# Side-chain preferences at a minibinder interface with a DUF3024 protein

A tryptophan sits one residue from the end of the target, a bacterial DUF3024 domain-containing protein, in a loop rich in aromatic side chains. A 73-residue minibinder was varied against this target by a script that made one swap at a time, always in the best design so far. Every structure and binding outcome described here was computed, and none was measured.

Target sequence: MAFSEFEQKRYEKIVGSYIETRRPEPRIRDKLDISYRISGQSIEVFEVRPNWRDSSIIHEHPIAKATYVRTKNNWKIYWMRADLKWHGYEPDSTVKTLEQFIGVIDTDEFGCFWG

Starting binder: MSKEEVRKLFEERIKEFPEDLRELVKKAFQRILRNASSFEEQYFYLEIYTVEDVLELLREWPRKRFEEWEKRQ

A model of the two together, with the target as the first chain:
């Protein structure tokens, strides 16, 4: 079930503001950028890079995901591992708010998101 | 392109920075290389970032530790 229009606009403001603070300087963005996507009940954060042989091809590399669980009114946090699958983020597997998700990935206590 | 060639370039690139910044720079390069699918791709990524690019990336990650280093300079 997708987010309502109100929910989507609210979450875009929260995550979009954070992503803007983490984006590299404009002159670096053609080599490395970051972005996010809201899809279904999830918000994904990812890196953006051109294909190294063909810069017209753009790759998105997943970093973090938060999935809203309506029955529990909380967010489950995931990270992307080397097996290219989403895994629950065991240090903080759930948080109450999207702002708390932002805090978890920004702190990045174990280097799982930003390295 | 071989694993050894990439390792040598990685070590050379890290040495372009002050010694007390090198652990942060290593982390930044490890992040840059994380999703590369081949040694040739890794080598390319190690080549395309200028010293100034890396310093700006350190201001974005890990920014708190980099800011602490800047204050000591």
């Amino acid at each position: 079930m997708a987010f309502s229009e109100f929910e989507q606009k609210r979450y875009e403001k929260i995550v979009g503001s954070y992503i803007e603070t983490r984006r590299p300087e404009p002159r670096i963005r053609d080599k490395l950028d970051i972005s996010y996507r809201i899809s279904g009940q999830s918000i994904e954060v990812f890196e953006v890079r051109p294909n190294w042989r063909d810069s017209s091809i753009i790759h998105e590399h997943p970093i973090a995901k938060a999935t809203y669980v309506r029955t529990k009114n909380n967010w489950k946090i995931y990270w992307m591992r080397a097996d290219l699958k989403w895994h629950g983020y065991e240090p903080d597997s759930t948080v109450k708010t999207l702002e708390q998700f932002i805090g978890v990935i920004d702190t990045d206590e174990f280097g799982c998101f930003w390295g | 392109m071989s694993k050894e060639e990439v390792r040598k370039l990685f070590e050379e690139r890290i040495k372009e920075f002050p010694e007390d910044l090198r652990e942060l720079v290593k982390k930044a390069f490890q992040r840059i290389l994380r999703n590369a699918s081949s040694f040739e791709e890794q080598y390319f990524y190690l080549e395309i970032y200028t010293v100034e690019d890396v310093l700006e990336l350190l201001r974005e990650w890990p920014r708190k530790r980099f800011e602490e280093w800047e204050k000591r300079q």

## The binder's central loop and flanking helices

The first mutant, Y49R, replaced a tyrosine in the loop between binder helices 3 and 4. The starting design could not be placed reliably on the target, so the tyrosine had no known partners. The mutant was predicted to bind worse. Its position was equally uncertain, leaving no contacts to explain the difference.

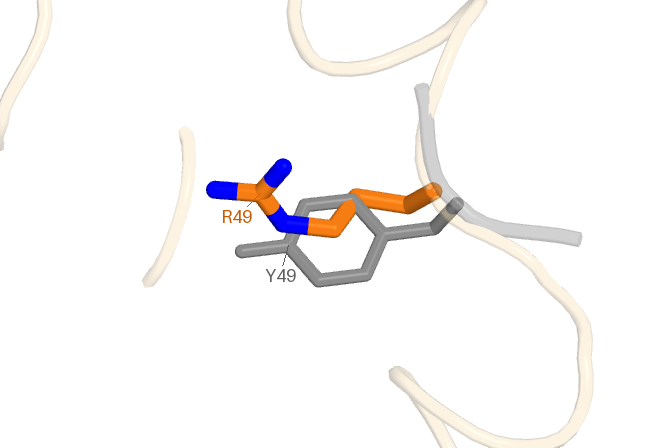
The Y49R swap, with the old side chain gray and the new one orange; target residues, blue in these close-ups, are too distant to appear here. Each close-up shows one of several predicted models, with close polar atoms joined by dashes; the description keeps to bonds found in a majority of the models.

I32E put a charge in binder helix 2, where the isoleucine likewise had no assignable contacts. Predicted binding was again worse, and no dependable pose emerged. The glutamate may have disturbed the binder's own hydrophobic packing.

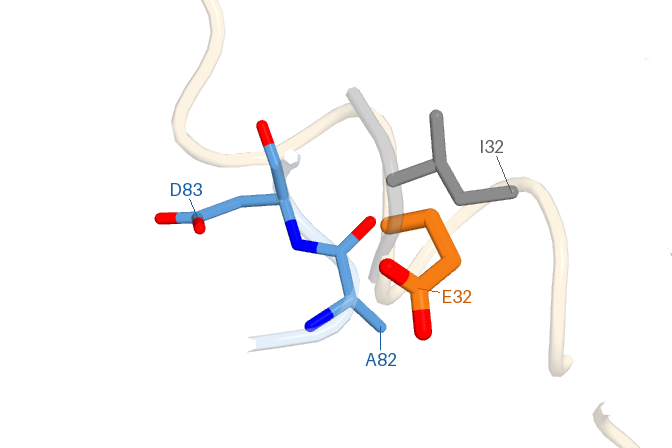
The I32E swap, with target A82 and D83.

E56L removed a charge from helix 4 of the still unplaced starting binder. This swap was predicted to stabilize the complex and was carried forward. The binder now adopted a defined pose, with its L56 against target E25 and R27. Leucine probably suited the hydrocarbon stems of those side chains, whereas glutamate could have been repelled by E25.

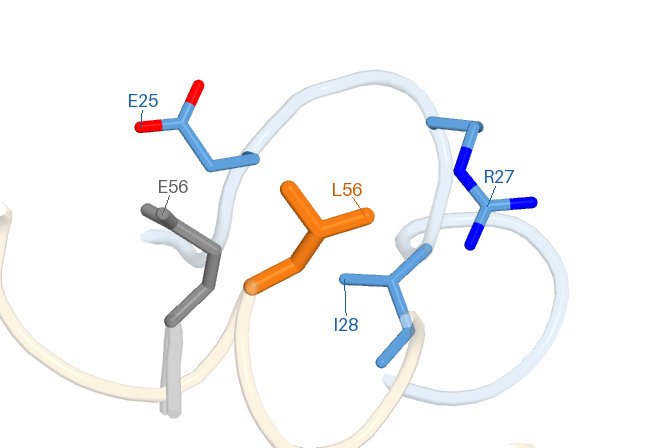
The E56L swap, with target E25, R27 and I28.

In that pose, binder Y49 rested against target I28 and K31. Exchanging it for glutamine, Y49Q, was predicted to destabilize the complex severely. The pose became unreliable, suggesting that a flexible polar side chain could not cover these residues as the aromatic ring had.

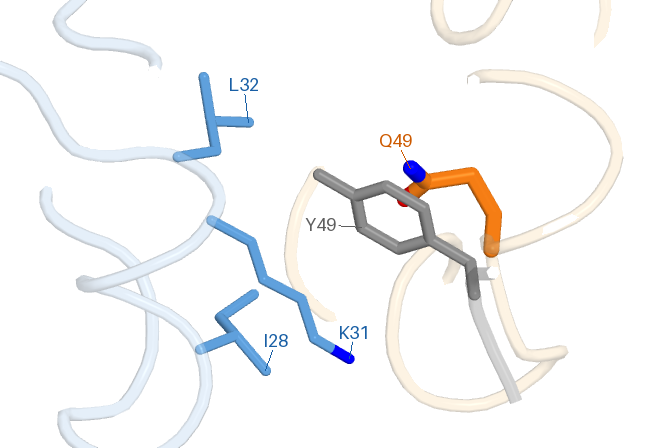
The Y49Q swap, with target I28, K31 and L32.

## Helix 3 beside target W52

E41K reversed the charge of a residue in binder helix 3 that lay against target W52. The mutant was predicted to bind far worse and had no settled pose. Lysine also has a stem that could lie on a tryptophan, so the charge may have mattered, although the original contact did not show why.

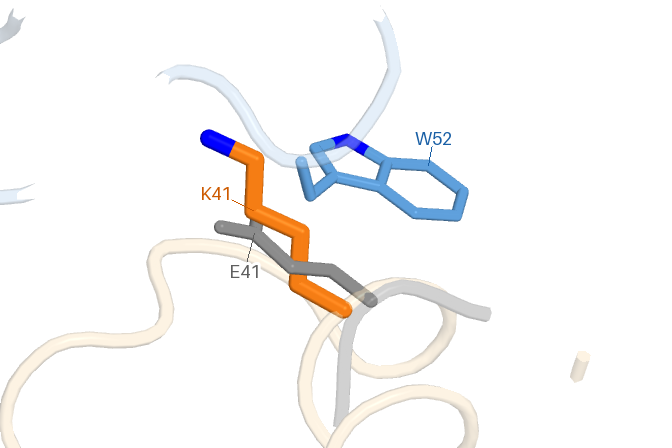
The E41K swap, with target W52.

E41D kept the charge at the same W52 contact but shortened the side chain by one carbon. It too was predicted to bind far worse, and could not be placed with confidence. Negative charge alone was therefore insufficient; glutamate's reach, or its greater tendency to form helices, probably counted as well.

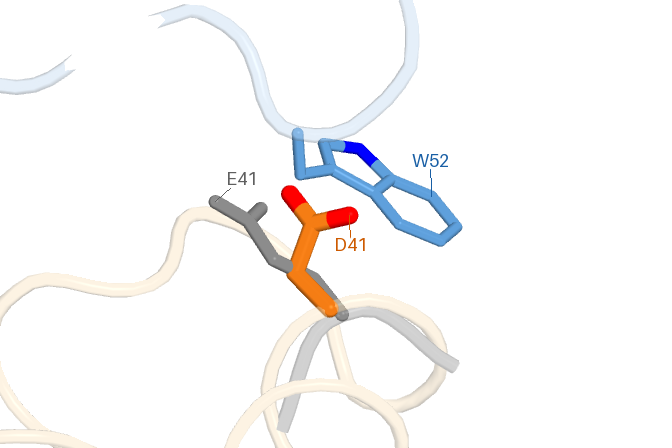
The E41D swap, with target W52.

## Helix 4 and the target surface from E25 to K31

T50E altered a binder loop residue that only grazed target R27. Predicted binding was essentially unchanged, and the swap was not retained. The glutamate formed a salt bridge with R27, and the pose shifted, bringing binder F44, Y45 and I48 against target P50, R49 and K31, respectively. Binder Y45 left target W52, however, and salt bridges from binder E40 to target R53 and binder R63 to target E25 broke. Gains and losses apparently cancelled.

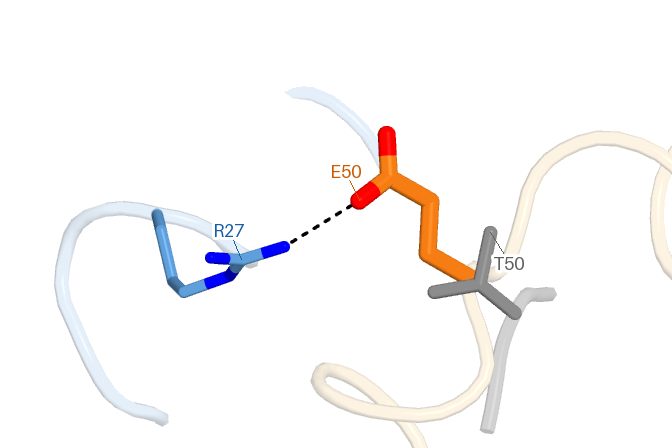
The T50E swap, with target R27.

D53F placed an aromatic ring in binder helix 4, where the aspartate had formed salt bridges with target R27 and K31 and touched I28. A large destabilization of the complex was predicted. No reliable pose remained, plausibly because both positive target residues had lost a partner and gained a bulky neutral neighbour.

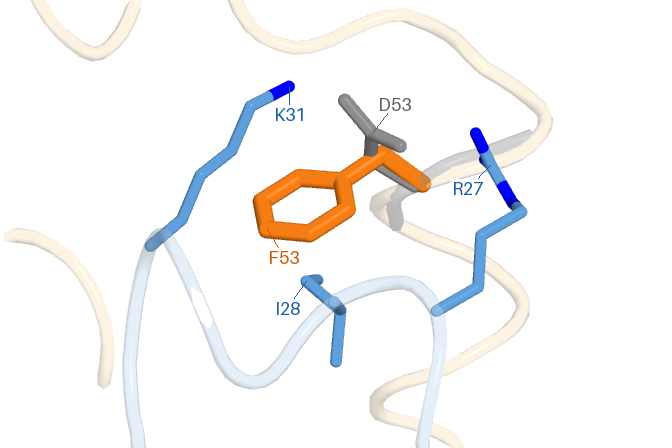
The D53F swap, with target R27, I28 and K31.

L56W enlarged the binder leucine lying against target E25 and R27. This mutant was predicted to bind far worse, and its placement became uncertain. Since leucine had outperformed both glutamate and tryptophan, the position seemed to call for a nonpolar side chain of moderate size.

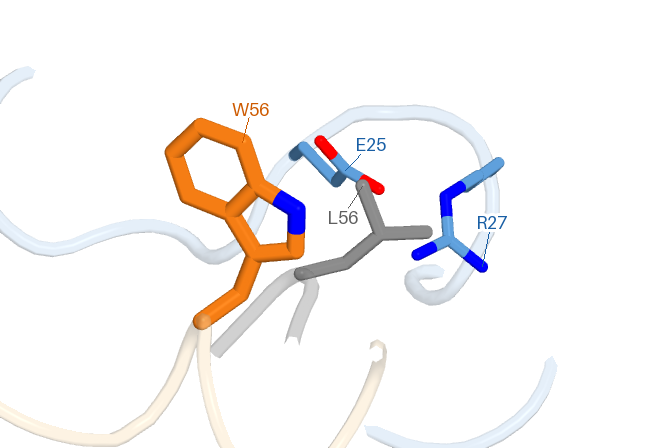
The L56W swap, with target E25 and R27.

L57W made the same exchange at the next binder residue, which contacted target I28. The swap was predicted to destabilize the complex greatly, and the defined pose disappeared. The indole ring may have been too large for the space that leucine occupied.

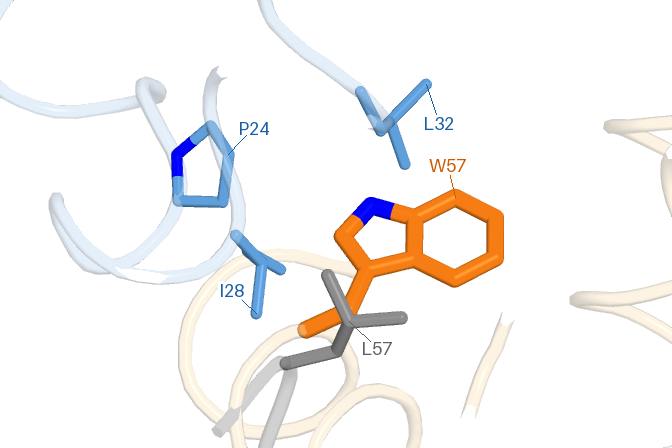
The L57W swap, with target P24, I28 and L32.

E52I replaced a glutamate of binder helix 4 that lay along target R27. Far worse binding was predicted, with no dependable arrangement of the two chains. A branched hydrophobic residue probably offered the arginine less than a flexible acid had, even though that acid formed no salt bridge at this stage.

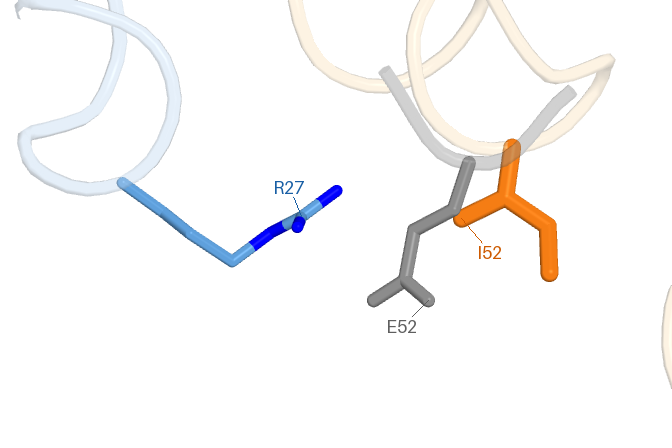
The E52I swap, with target R27.

## Helix 2, helix 3 and the loop between them

N35D converted an amide to an acid in the binder loop after helix 2, where the asparagine touched target H61. Despite the similar shape, the mutant was predicted to bind far worse and lacked a trustworthy pose. Repulsion from the nearby target E47 was one possible cause.

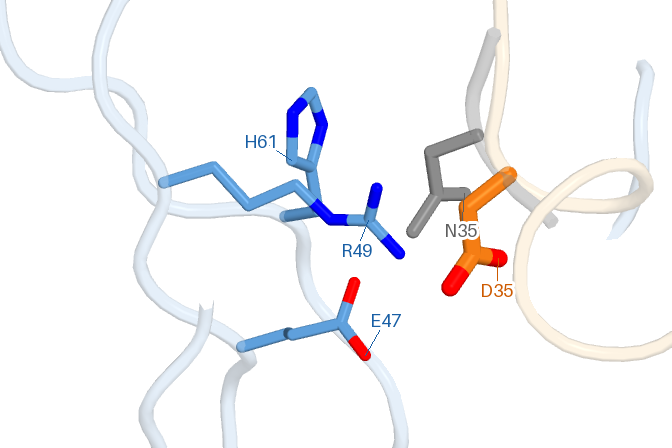
The N35D swap, with target E47, R49 and H61.

E40I removed a glutamate from binder helix 3 that lay against target W52 and formed a salt bridge with target R53. It was predicted to bind worse, though the penalty was smaller than for either swap at binder E41. The pose became uncertain, perhaps because isoleucine could not pair with the arginine.

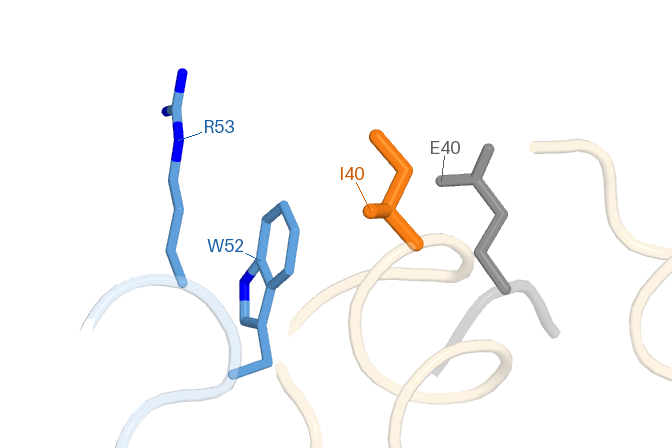
The E40I swap, with target W52 and R53.

R31E reversed a charge in binder helix 2, at an arginine that made a backbone hydrogen bond to target R49. The complex was predicted to be strongly destabilized, and no firm pose survived. A backbone bond alone did not explain this sensitivity, but the new acid may have been repelled by target E47.

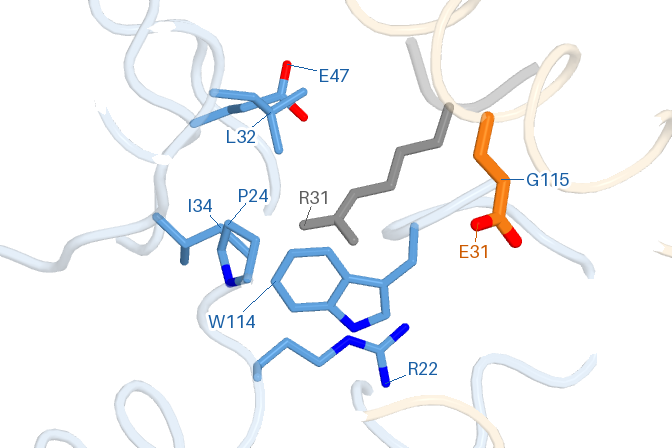
The R31E swap, with target residues including L32, I34, E47 and W114.

R34P changed another arginine in binder helix 2, one that hydrogen-bonded to the backbone of target C112 and F113. This mutant was predicted to bind far worse and could not be positioned reliably. Proline cannot donate those bonds and tends to distort helices, so either effect could have been responsible.

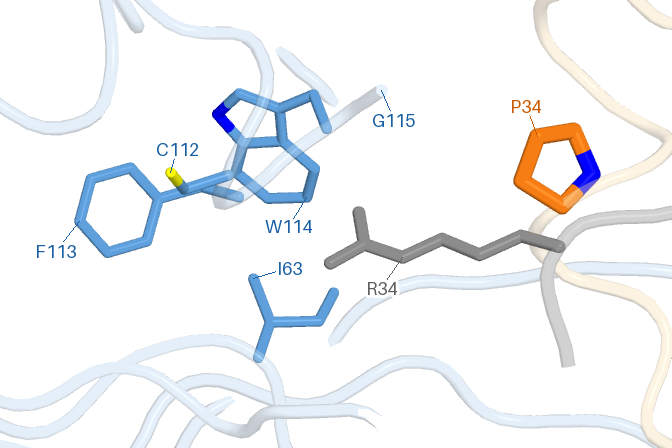
The R34P swap, with target residues including C112, F113 and W114.

## The end of helix 4 near target W114

E60F introduced an aromatic ring at the end of binder helix 4, where the glutamate had made no consistent contact with the target. The mutant was predicted to bind far better and became the best design so far. The phenylalanine nestled among target P24, L32, I34 and W114 and made a backbone hydrogen bond to target R22. Filling this hydrophobic pocket, a poor setting for a charge, was the likely source of the gain.

The pose also shifted. Binder W61 met target W114, binder T50 hydrogen-bonded to target R27, and binder I48 exchanged its backbone hydrogen bond to target K31 for a packing contact. The salt bridges from binder E40 to target R53 and binder R63 to target E25 were lost, so neither appeared essential in the new arrangement.

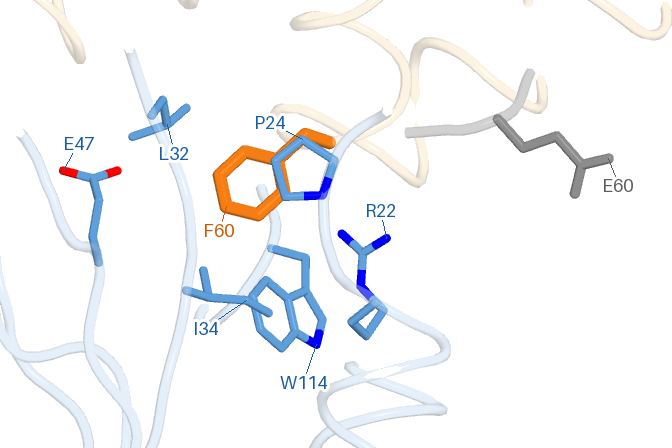
The E60F swap, with target R22, P24, L32, I34, E47 and W114.

L57P altered a binder leucine that now only brushed target I28 and L32. The swap was predicted to destabilize the complex severely, leaving no credible pose. With so little direct contact to lose, proline had probably disrupted helix 4, which presented binder D53, L56 and F60 to the target.

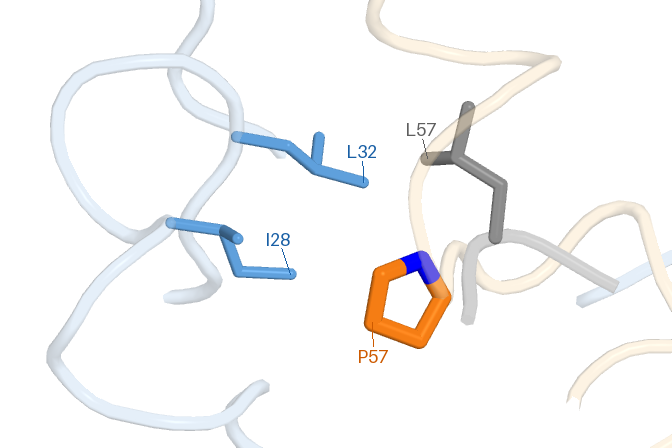
The L57P swap, with target I28 and L32.

## The loop facing target H61

N35Y placed a tyrosine at the binder loop position where asparagine touched target H61. It was predicted to bind better and was retained. The ring lay against both H61 and target R49. Elsewhere, binder R59 gained a backbone hydrogen bond to target R22, while binder T50 lost its hydrogen bond to target R27. A broad, neutral ring probably covered the histidine and arginine more fully than asparagine, without the charge that aspartate had introduced.

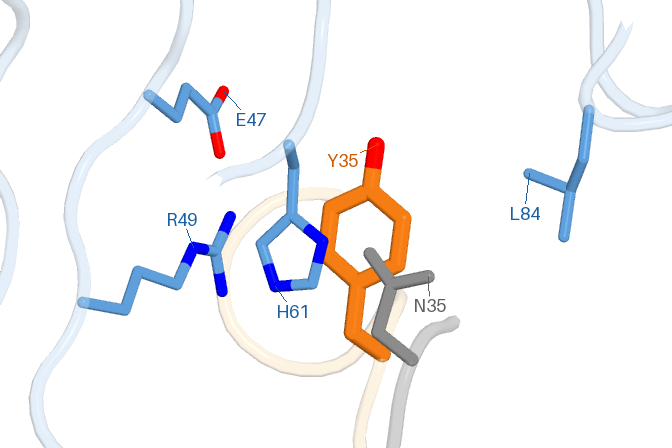
The N35Y swap, with target E47, R49, H61 and L84.

## What the target wants from a binder

The best design overall combined E56L, E60F and N35Y. It had a confidently modelled interface and was predicted to bind far better than the starting binder.

Final binder: MSKEEVRKLFEERIKEFPEDLRELVKKAFQRILRYASSFEEQYFYLEIYTVEDVLLLLRFWPRKRFEEWEKRQ

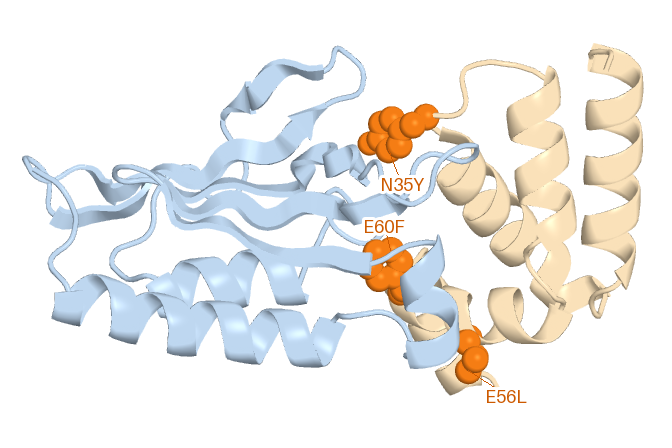
The final complex, with the target pale blue, the binder pale orange and the side chains that differ from the start as orange spheres.

The predictions favored phenylalanine at binder position 60, in the pocket formed by target P24, L32, I34 and W114. Beside it, binder residues 61 to 64 engaged the target's C-terminal loop, and binder R63 paired with target D106, although no swap tested these contacts. Along helix 4, the preferred pattern was leucine at binder positions 56 and 57, with acids at 52 and 53 that formed salt bridges to target R27 and, from D53, to K31.

Tyrosine was favored at binder position 49, against target K31, and at position 35, against target R49 and H61. Binder R31, which finally paired with target E47, was preferred to an acid. At target W52, glutamate was the best of the residues tried at binder position 41, alongside the untested F44 and Y45.

The predictions argued against proline at binder positions 34 and 57, tryptophan at 56 and 57, acids at 31 and 35, and the hydrophobic replacements tried at 40, 52 and 53. Overall, they favored nonpolar and aromatic side chains sized to the available space, with acids kept opposite the target's R27 and K31.